The target is an ASCH domain-containing protein from Rothia nasimurium.

Target sequence: MKALLNGQKTATSSLYRHYVESGEDLPGVGQTELVIDSAGQPVCLLETTRVELVEAHDVTDEFVRAEGEGFDSWDEWWRAHRDFWSQGDEGMPVTPKDLVVCQWVKLVAP

Starting nanobody, numbered sequentially rather than by an antibody scheme: QVQLVESGGGLVQPGRSLRLSCAASGYTGSIYVAAWYRQAPGKQRELVASIRSDGRLRYADSVKGRFTISRDNGKNTVYLQMNSLKPEDTAVYYCNVNGNLYWGQGTQVTVSS

The two are predicted to dock like this:
Amino acid sequence: MKALLNGQKTATSSLYRHYVESGEDLPGVGQTELVIDSAGQPVCLLETTRVELVEAHDVTDEFVRAEGEGFDSWDEWWRAHRDFWSQGDEGMPVTPKDLVVCQWVKLVAP
Amino acid sequence: QVQLVESGGGLVQPGRSLRLSCAASGYTGSIYVAAWYRQAPGKQRELVASIRSDGRLRYADSVKGRFTISRDNGKNTVYLQMNSLKPEDTAVYYCNVNGNLYWGQGTQVTVSS
Repeated sequence: MKALLNGQKTATSSLYRHYVESGEDLPGVGQTELVIDSAGQPVCLLETTRVELVEAHDVTDEFVRAEGEGFDSWDEWWRAHRDFWSQGDEGMPVTPKDLVVCQWVKLVAP
Repeated sequence: QVQLVESGGGLVQPGRSLRLSCAASGYTGSIYVAAWYRQAPGKQRELVASIRSDGRLRYADSVKGRFTISRDNGKNTVYLQMNSLKPEDTAVYYCNVNGNLYWGQGTQVTVSS
């Protein structure tokens, strides 16, 4: 939340299969999304400016920096995200060939 | 073994409110997406609302402004606050987390005068 509001974070990533599993469309360019905190309180509105679907091993250092999470390299980014995504108790390993939804966003309202 | 248990449904008059709860017992991992779906007789199950781990929300157009999805902080419980209920909201409501293959029994919501 803080990195979104201060502009350090301009991108976010998700596993493609998590969109498939929920039955939701991928984010669309121009789409706005409300973000809430864990207490259900509105935090900000985001607009999607760019979307790419790439295998995890193809994620670029530019995207890694845009996520604003303090990673310096793909290796650091991958370990953190693989570990985070693997906690989802799906019984399926997360690998560098899994599809990642790379989504660039801009803050349109706090 | 993951089990999804929905509760909070009932028979209410139009314009009233209900709050649904979903307990995901036996789930040990992180929840990346939690969602509510509904199915009226003779129709396909449809997505009503979803919440992702980063706090991003989506709602079906038919419920925007009336329904609010939320989840308990640090627990495997998901809620749906339903305000200004209409007869067309009548359905069995189901939750799901991370696209779990097994669905619960759902909770019936009936909106009728």

All structures and binding effects here are computed predictions, not measurements.

Under p.Gly99His+p.Leu101Asn, predicted affinity for the target falls sharply. In the binder's CDR3, Gly99 only grazes target Glu21 and Leu101 has no lasting contact. The candidate has no reliable pose, and these sparse contacts do not explain why. The starting design remains the parent.

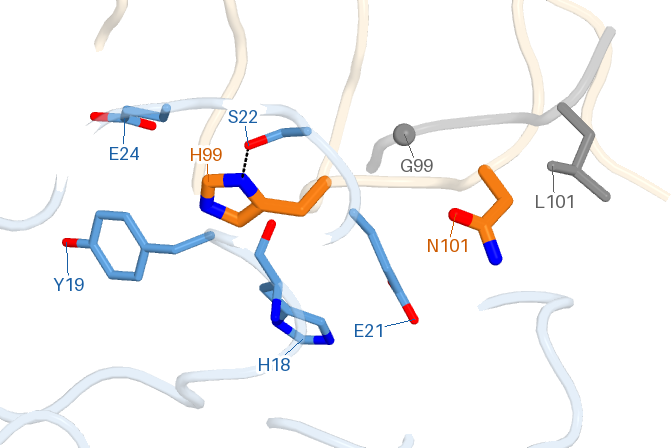
Close-up of p.Gly99His+p.Leu101Asn near target His18, Glu21 and Ser22, with old side chains gray, new ones orange and target residues blue. These views use one predicted model apiece and draw its polar contacts as dashes; some don't hold up in repeat predictions, and the text doesn't count them.

If we introduce p.Ser50Ala+p.Leu57Ile, we see looser predicted binding. In the parent's CDR2, Ser50 hydrogen-bonds to target Glu24, while Leu57 pairs backbones with target Leu34 and packs against Ile36. Alanine cannot make that side-chain bond, and isoleucine branches closer to the backbone. Either could matter, but no dependable pose emerges, and we keep the parent.

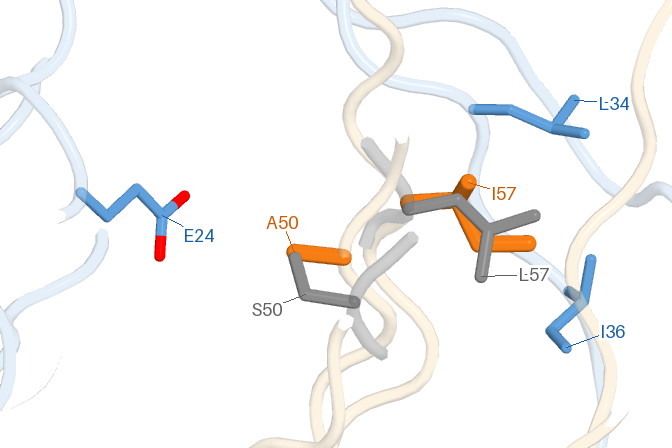
The replacements p.Ser50Ala+p.Leu57Ile beside target Glu24, Leu34 and Ile36.

Judged against the parent, the modelled hold of p.Ser50Asn+p.Gly99His is firmer. Asn50 preserves the bond to target Glu24. Where glycine offered no side chain, His99 hydrogen-bonds to target His18 and packs against it and Ser22. Binder Tyr32 trades bonds to target Phe84 and Trp85 for bonds to His18 and Asp89. The added contacts plausibly help, though His99 also appeared in the first candidate, so context matters. This becomes the parent.

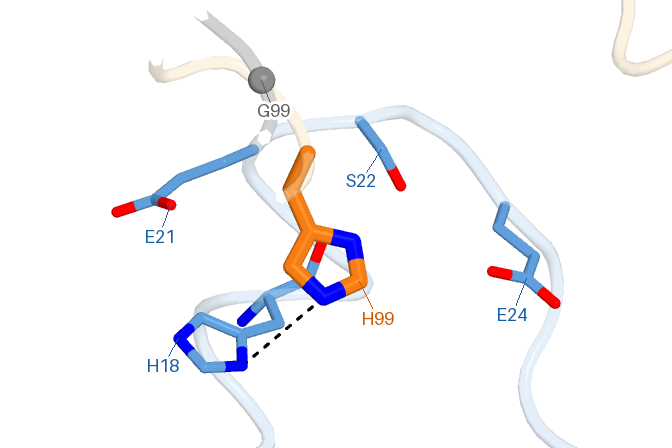
The replacement p.Gly99His with target His18, Glu21, Ser22 and Glu24.

The pair p.Ser30Lys+p.Gly55Leu is predicted to make a tighter binder. In CDR1, Lys30 gives up serine's hydrogen bond to target Gln87 and only brushes it and Phe84. In CDR2, Leu55 retains glycine's backbone bond to target Ile36 and adds packing against Ile36 and Asp37. Covering that hydrophobic isoleucine may outweigh the contacts lost, although neither replacement is tested alone. Both are carried forward.

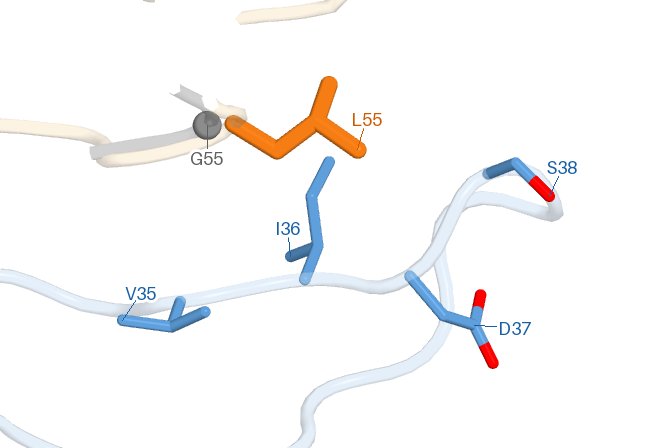
The replacement p.Gly55Leu beside target Val35, Ile36, Asp37 and Ser38.

Relative to the parent, p.Arg56Lys+p.Arg58Phe+p.Asn98His is expected to bind much worse. The parent's CDR2 arginines, Arg56 and Arg58, form salt bridges with target Glu33 and Glu24 respectively. The candidate docks differently: Lys56 and Phe58 find no stable partners, and His98 lies against target Leu53, whereas Asn98 skimmed Gly88. The arginines may anchor the original orientation, so the parent stays.

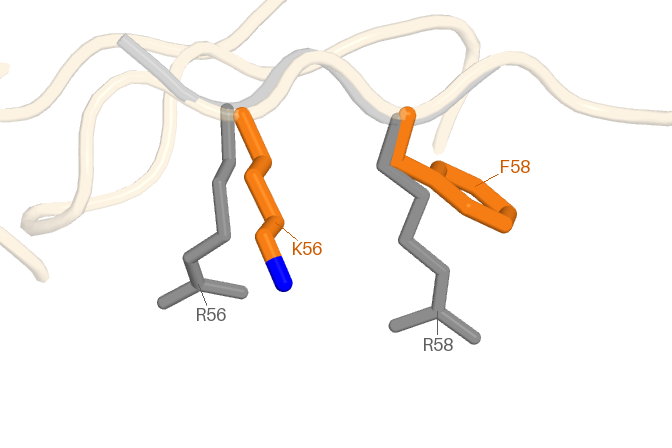
The replacements p.Arg56Lys+p.Arg58Phe, with the parent laid onto the candidate's pose and no target residue near enough to draw.

In the model, p.Tyr27Leu+p.Asn98Lys+p.Leu101Asn renders the binder more potent at binding. Leu27 loses tyrosine's faint contacts, and Asn101 only grazes target Glu21. Lys98 reaches a target helix, bonding to the His18 backbone and packing against His18 and Ser22, while binder His99 lets go of His18. Binder Tyr32 regains its bonds to target Phe84 and Trp85, and Lys30 pairs backbones with target Gln87. The gain may come from this joint rearrangement, and all three replacements enter the parent.

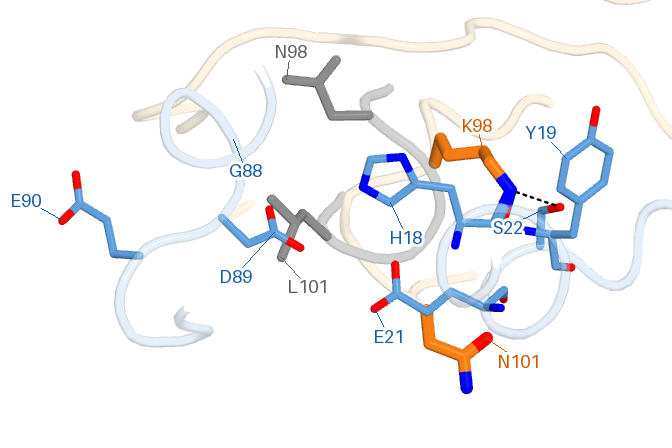
The replacements p.Asn98Lys+p.Leu101Asn among target His18, Glu21, Ser22 and Asp89.

Under p.Arg52Leu+p.Asp54Arg, computed affinity drops steeply. The parent's Arg52 hydrogen-bonds to target Tyr19 and forms a salt bridge with Glu24, whereas Asp54 hardly meets target Thr12. Leucine can supply neither arginine interaction, and a positive charge two positions along apparently does not compensate. No credible pose results, and both are discarded.

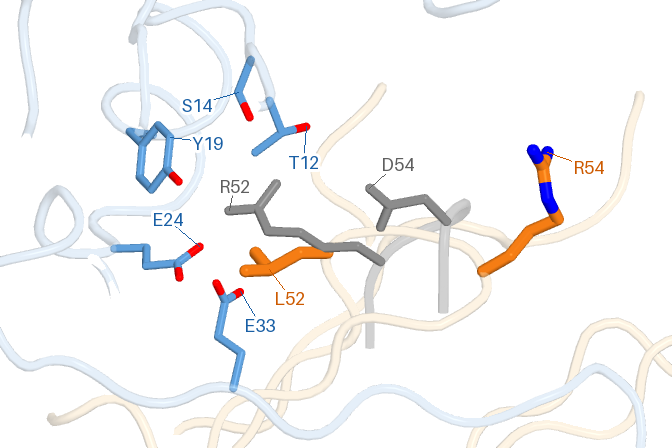
The replacements p.Arg52Leu+p.Asp54Arg laid onto the parent's pose, near target Thr12, Tyr19 and Glu24.

With p.Arg56Asp+p.Leu57Met+p.His99Arg, we see far looser predicted binding. The binder shifts pose, leaving behind Arg56's bridge to target Glu33, Leu57's grip on Leu34 and Ile36, and His99's packing on Asp89. Asp56 bonds to target Thr12 but sits near the like-charged Glu69, Met57 brushes target Phe84, and Arg99 has no steady partner. Reversing a charge beside a glutamate is a plausible cause. The parent stands.

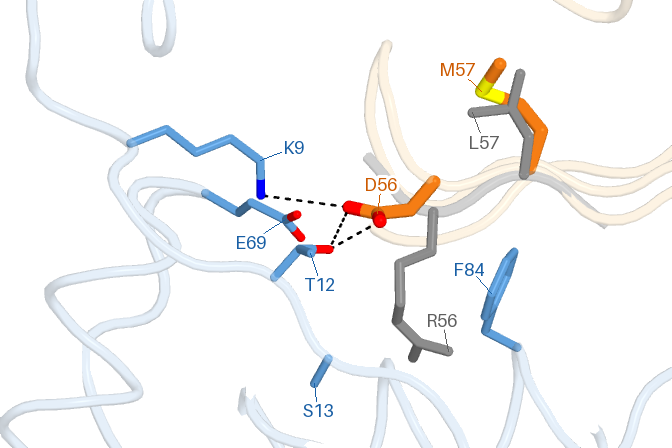
The replacements p.Arg56Asp+p.Leu57Met near target Thr12, Glu69 and Phe84, with the parent laid onto the candidate's pose.

Against the parent, the modelled hold of p.Asn50Ser+p.Leu55Phe is much looser. Ser50 still bonds to target Glu24. Phe55 keeps the backbone bond and packing with target Ile36, but touches Ser38 instead of Asp37. Elsewhere, hydrogen bonds to target Ser22, Gln31 and Thr32 give way to ones with Ser14 and Gln103. These exchanges do not readily explain so large a loss. We retain Asn50 and Leu55.

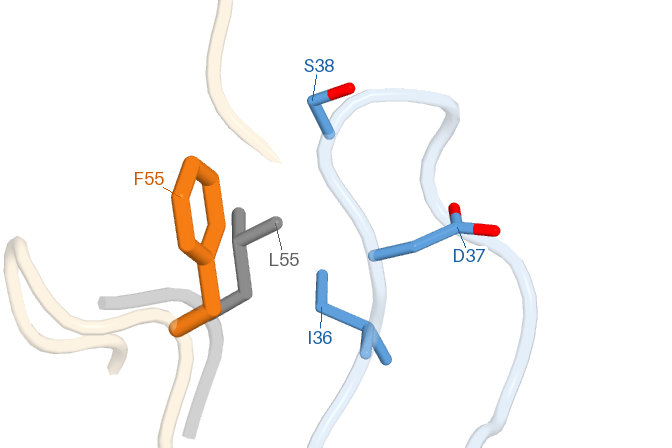
The replacement p.Leu55Phe beside target Ile36, Asp37 and Ser38.

The combination p.Tyr32Trp+p.Arg56Val+p.Lys98Met is predicted to make a far weaker binder. The parent's Tyr32 nestles against target His18, Phe84, Trp85 and Gly88, bonding to several backbone groups. Tryptophan is bulkier and lacks the hydroxyl, valine cannot bridge to target Glu33, and methionine lacks lysine's amine for bonding near target His18. With no trustworthy pose, we cannot apportion the loss, and none is kept.

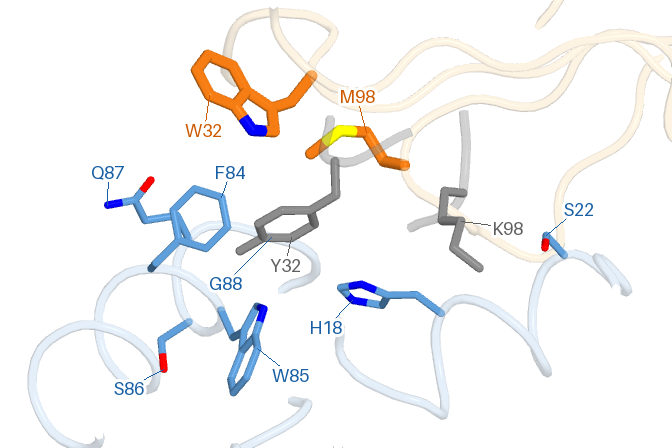
The replacements p.Tyr32Trp+p.Lys98Met laid onto the parent's pose, with target His18, Ser22, Phe84 and Trp85.

Relative to the parent, p.Asn50Trp+p.Ile51Val is expected to bind far worse. Binder Ile51 has little contact with target Ile36, so trimming it looks mild. Tryptophan, however, puts a large ring where a small polar side chain bonds to target Glu24, and may crowd the site. The pose is unresolved, and the parent is unchanged.

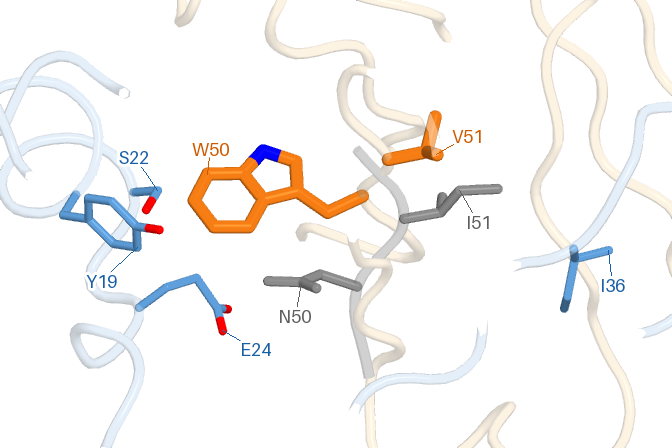
The replacements p.Asn50Trp+p.Ile51Val near target Tyr19, Glu24 and Ile36.

The pair p.Leu57Val+p.Arg58Gln leaves the binder much less potent in the prediction. Valine has less reach than Leu57 toward target Leu34 and Ile36. Glutamine lacks the charge with which Arg58 engages target Glu24, and may also miss its bonds to Gln31 and the Asp25 backbone. No reliable pose confirms either idea, and we drop both replacements.

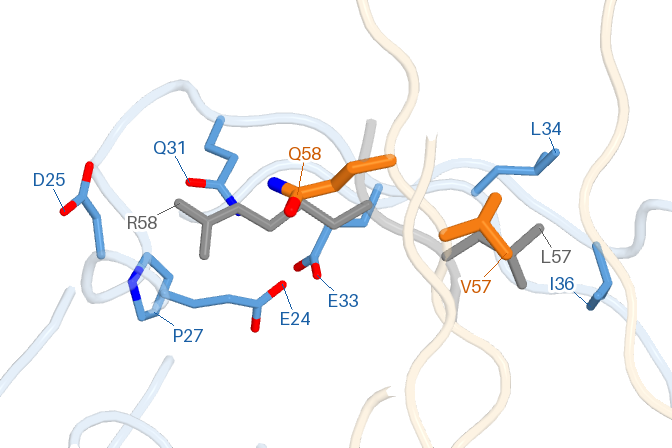
The replacements p.Leu57Val+p.Arg58Gln beside target Glu24, Gln31, Leu34 and Ile36.

Under p.Gly29Ser+p.Asp54Met, predicted affinity goes down markedly. The parent's Gly29 only skims target Gln87 and Gly88, as Asp54 does target Thr12. The candidate has no convincing pose, which such slight contacts cannot explain; altered loop shape is one possibility. The parent carries on.

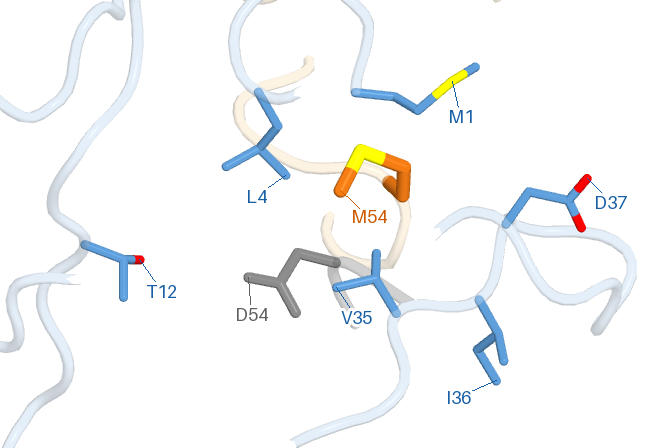
The replacement p.Asp54Met near target Thr12, Val35, Ile36 and Asp37.

If we introduce p.Tyr32Phe+p.Ile51Arg, modelled binding is far looser. Phenylalanine keeps Tyr32's ring but removes the hydroxyl available to the target backbone around Phe84 and Trp85. Arginine puts a long, charged chain at a largely noncontacting position that may support the binder's fold. Either could account for the lack of a settled pose, and neither is adopted.

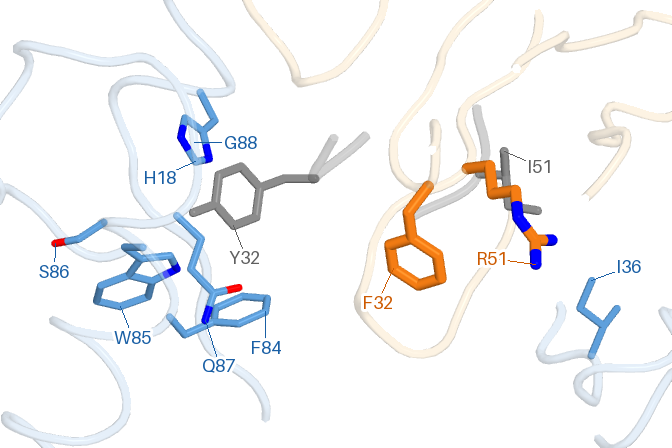
The replacements p.Tyr32Phe+p.Ile51Arg laid onto the parent's pose, with target His18, Ile36, Phe84 and Trp85.

Compared with the parent, p.Gly29Asn+p.Lys30Arg+p.Arg58Tyr has a much looser computed hold. Asn29 stays peripheral, and Arg30 merely grazes target Gln87, losing Lys30's backbone bond. Tyr58 packs against target Gln31 but forfeits arginine's salt bridge and hydrogen bonds. Binder Tyr32 also loses bonds to target Phe84, Trp85 and Gln87. Both CDR1 and CDR2 appear weakened, so we keep the parent.

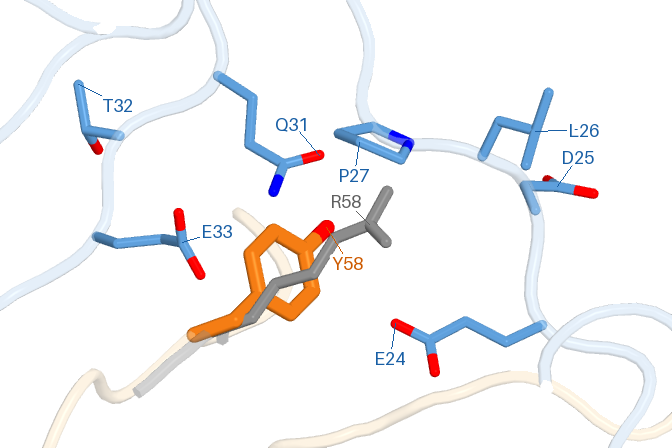
The replacement p.Arg58Tyr among target Glu24, Asp25, Gln31 and Glu33.

The combination p.Asn50Ser+p.Arg56Asn+p.Leu57Arg is predicted to bind far more loosely. Serine can bond to target Glu24, as we have seen, but Asn56 cannot form a salt bridge with target Glu33, and Arg57 brings charge to hydrophobic target Leu34 and Ile36. These mismatches may explain why no dependable pose appears. The parent is retained.

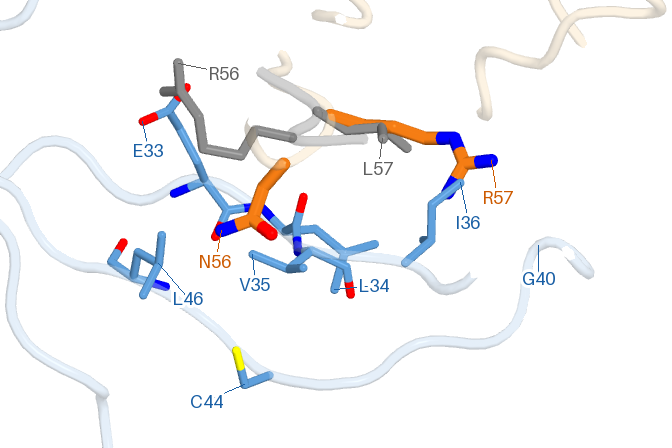
The replacements p.Arg56Asn+p.Leu57Arg laid onto the parent's pose, beside target Glu33, Leu34, Ile36 and Leu46.

The best design carries p.Tyr27Leu+p.Ser30Lys+p.Ser50Asn+p.Gly55Leu+p.Asn98Lys+p.Gly99His+p.Leu101Asn. It is predicted to bind far better than the start, with a confidently modelled interface.

Final sequence: QVQLVESGGGLVQPGRSLRLSCAASGLTGKIYVAAWYRQAPGKQRELVANIRSDLRLRYADSVKGRFTISRDNGKNTVYLQMNSLKPEDTAVYYCNVKHNNYWGQGTQVTVSS

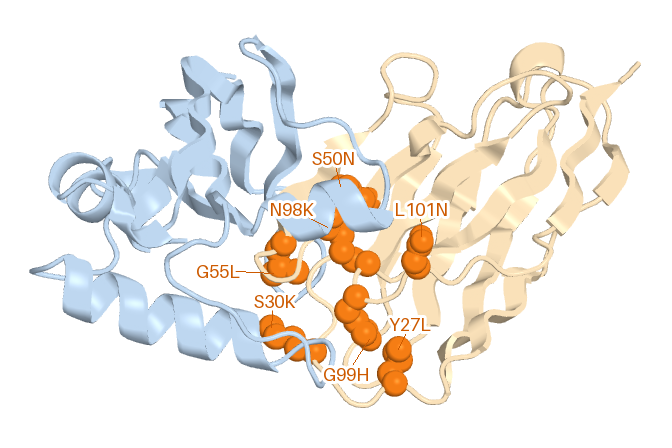
The final complex, with the target pale blue, the binder pale orange and side chains that differ from the start as orange spheres.

What does this target want? Because replacements come in groups, each preference is an inference. The predictions favor binder arginines at 52 and 58 facing target Glu24, and at 56 facing Glu33, with a small hydrogen-bonding residue at 50, preferably asparagine. They favor leucines at 55 and 57, which combine backbone pairing with packing along the target strand bearing Leu34 and Ile36. On the other side, they favor binder Tyr32 and Lys30 against the target stretch from Phe84 to Gly88, Lys98 against target His18 and Ser22, and His99 beside target Asp89.

The predictions argue against replacing those arginines or Tyr32, even with close relatives, against large rings at 50 or 55, and against exchanging Leu57. Even lightly contacting binder positions such as 29, 51 and 54 should not be assumed free to change.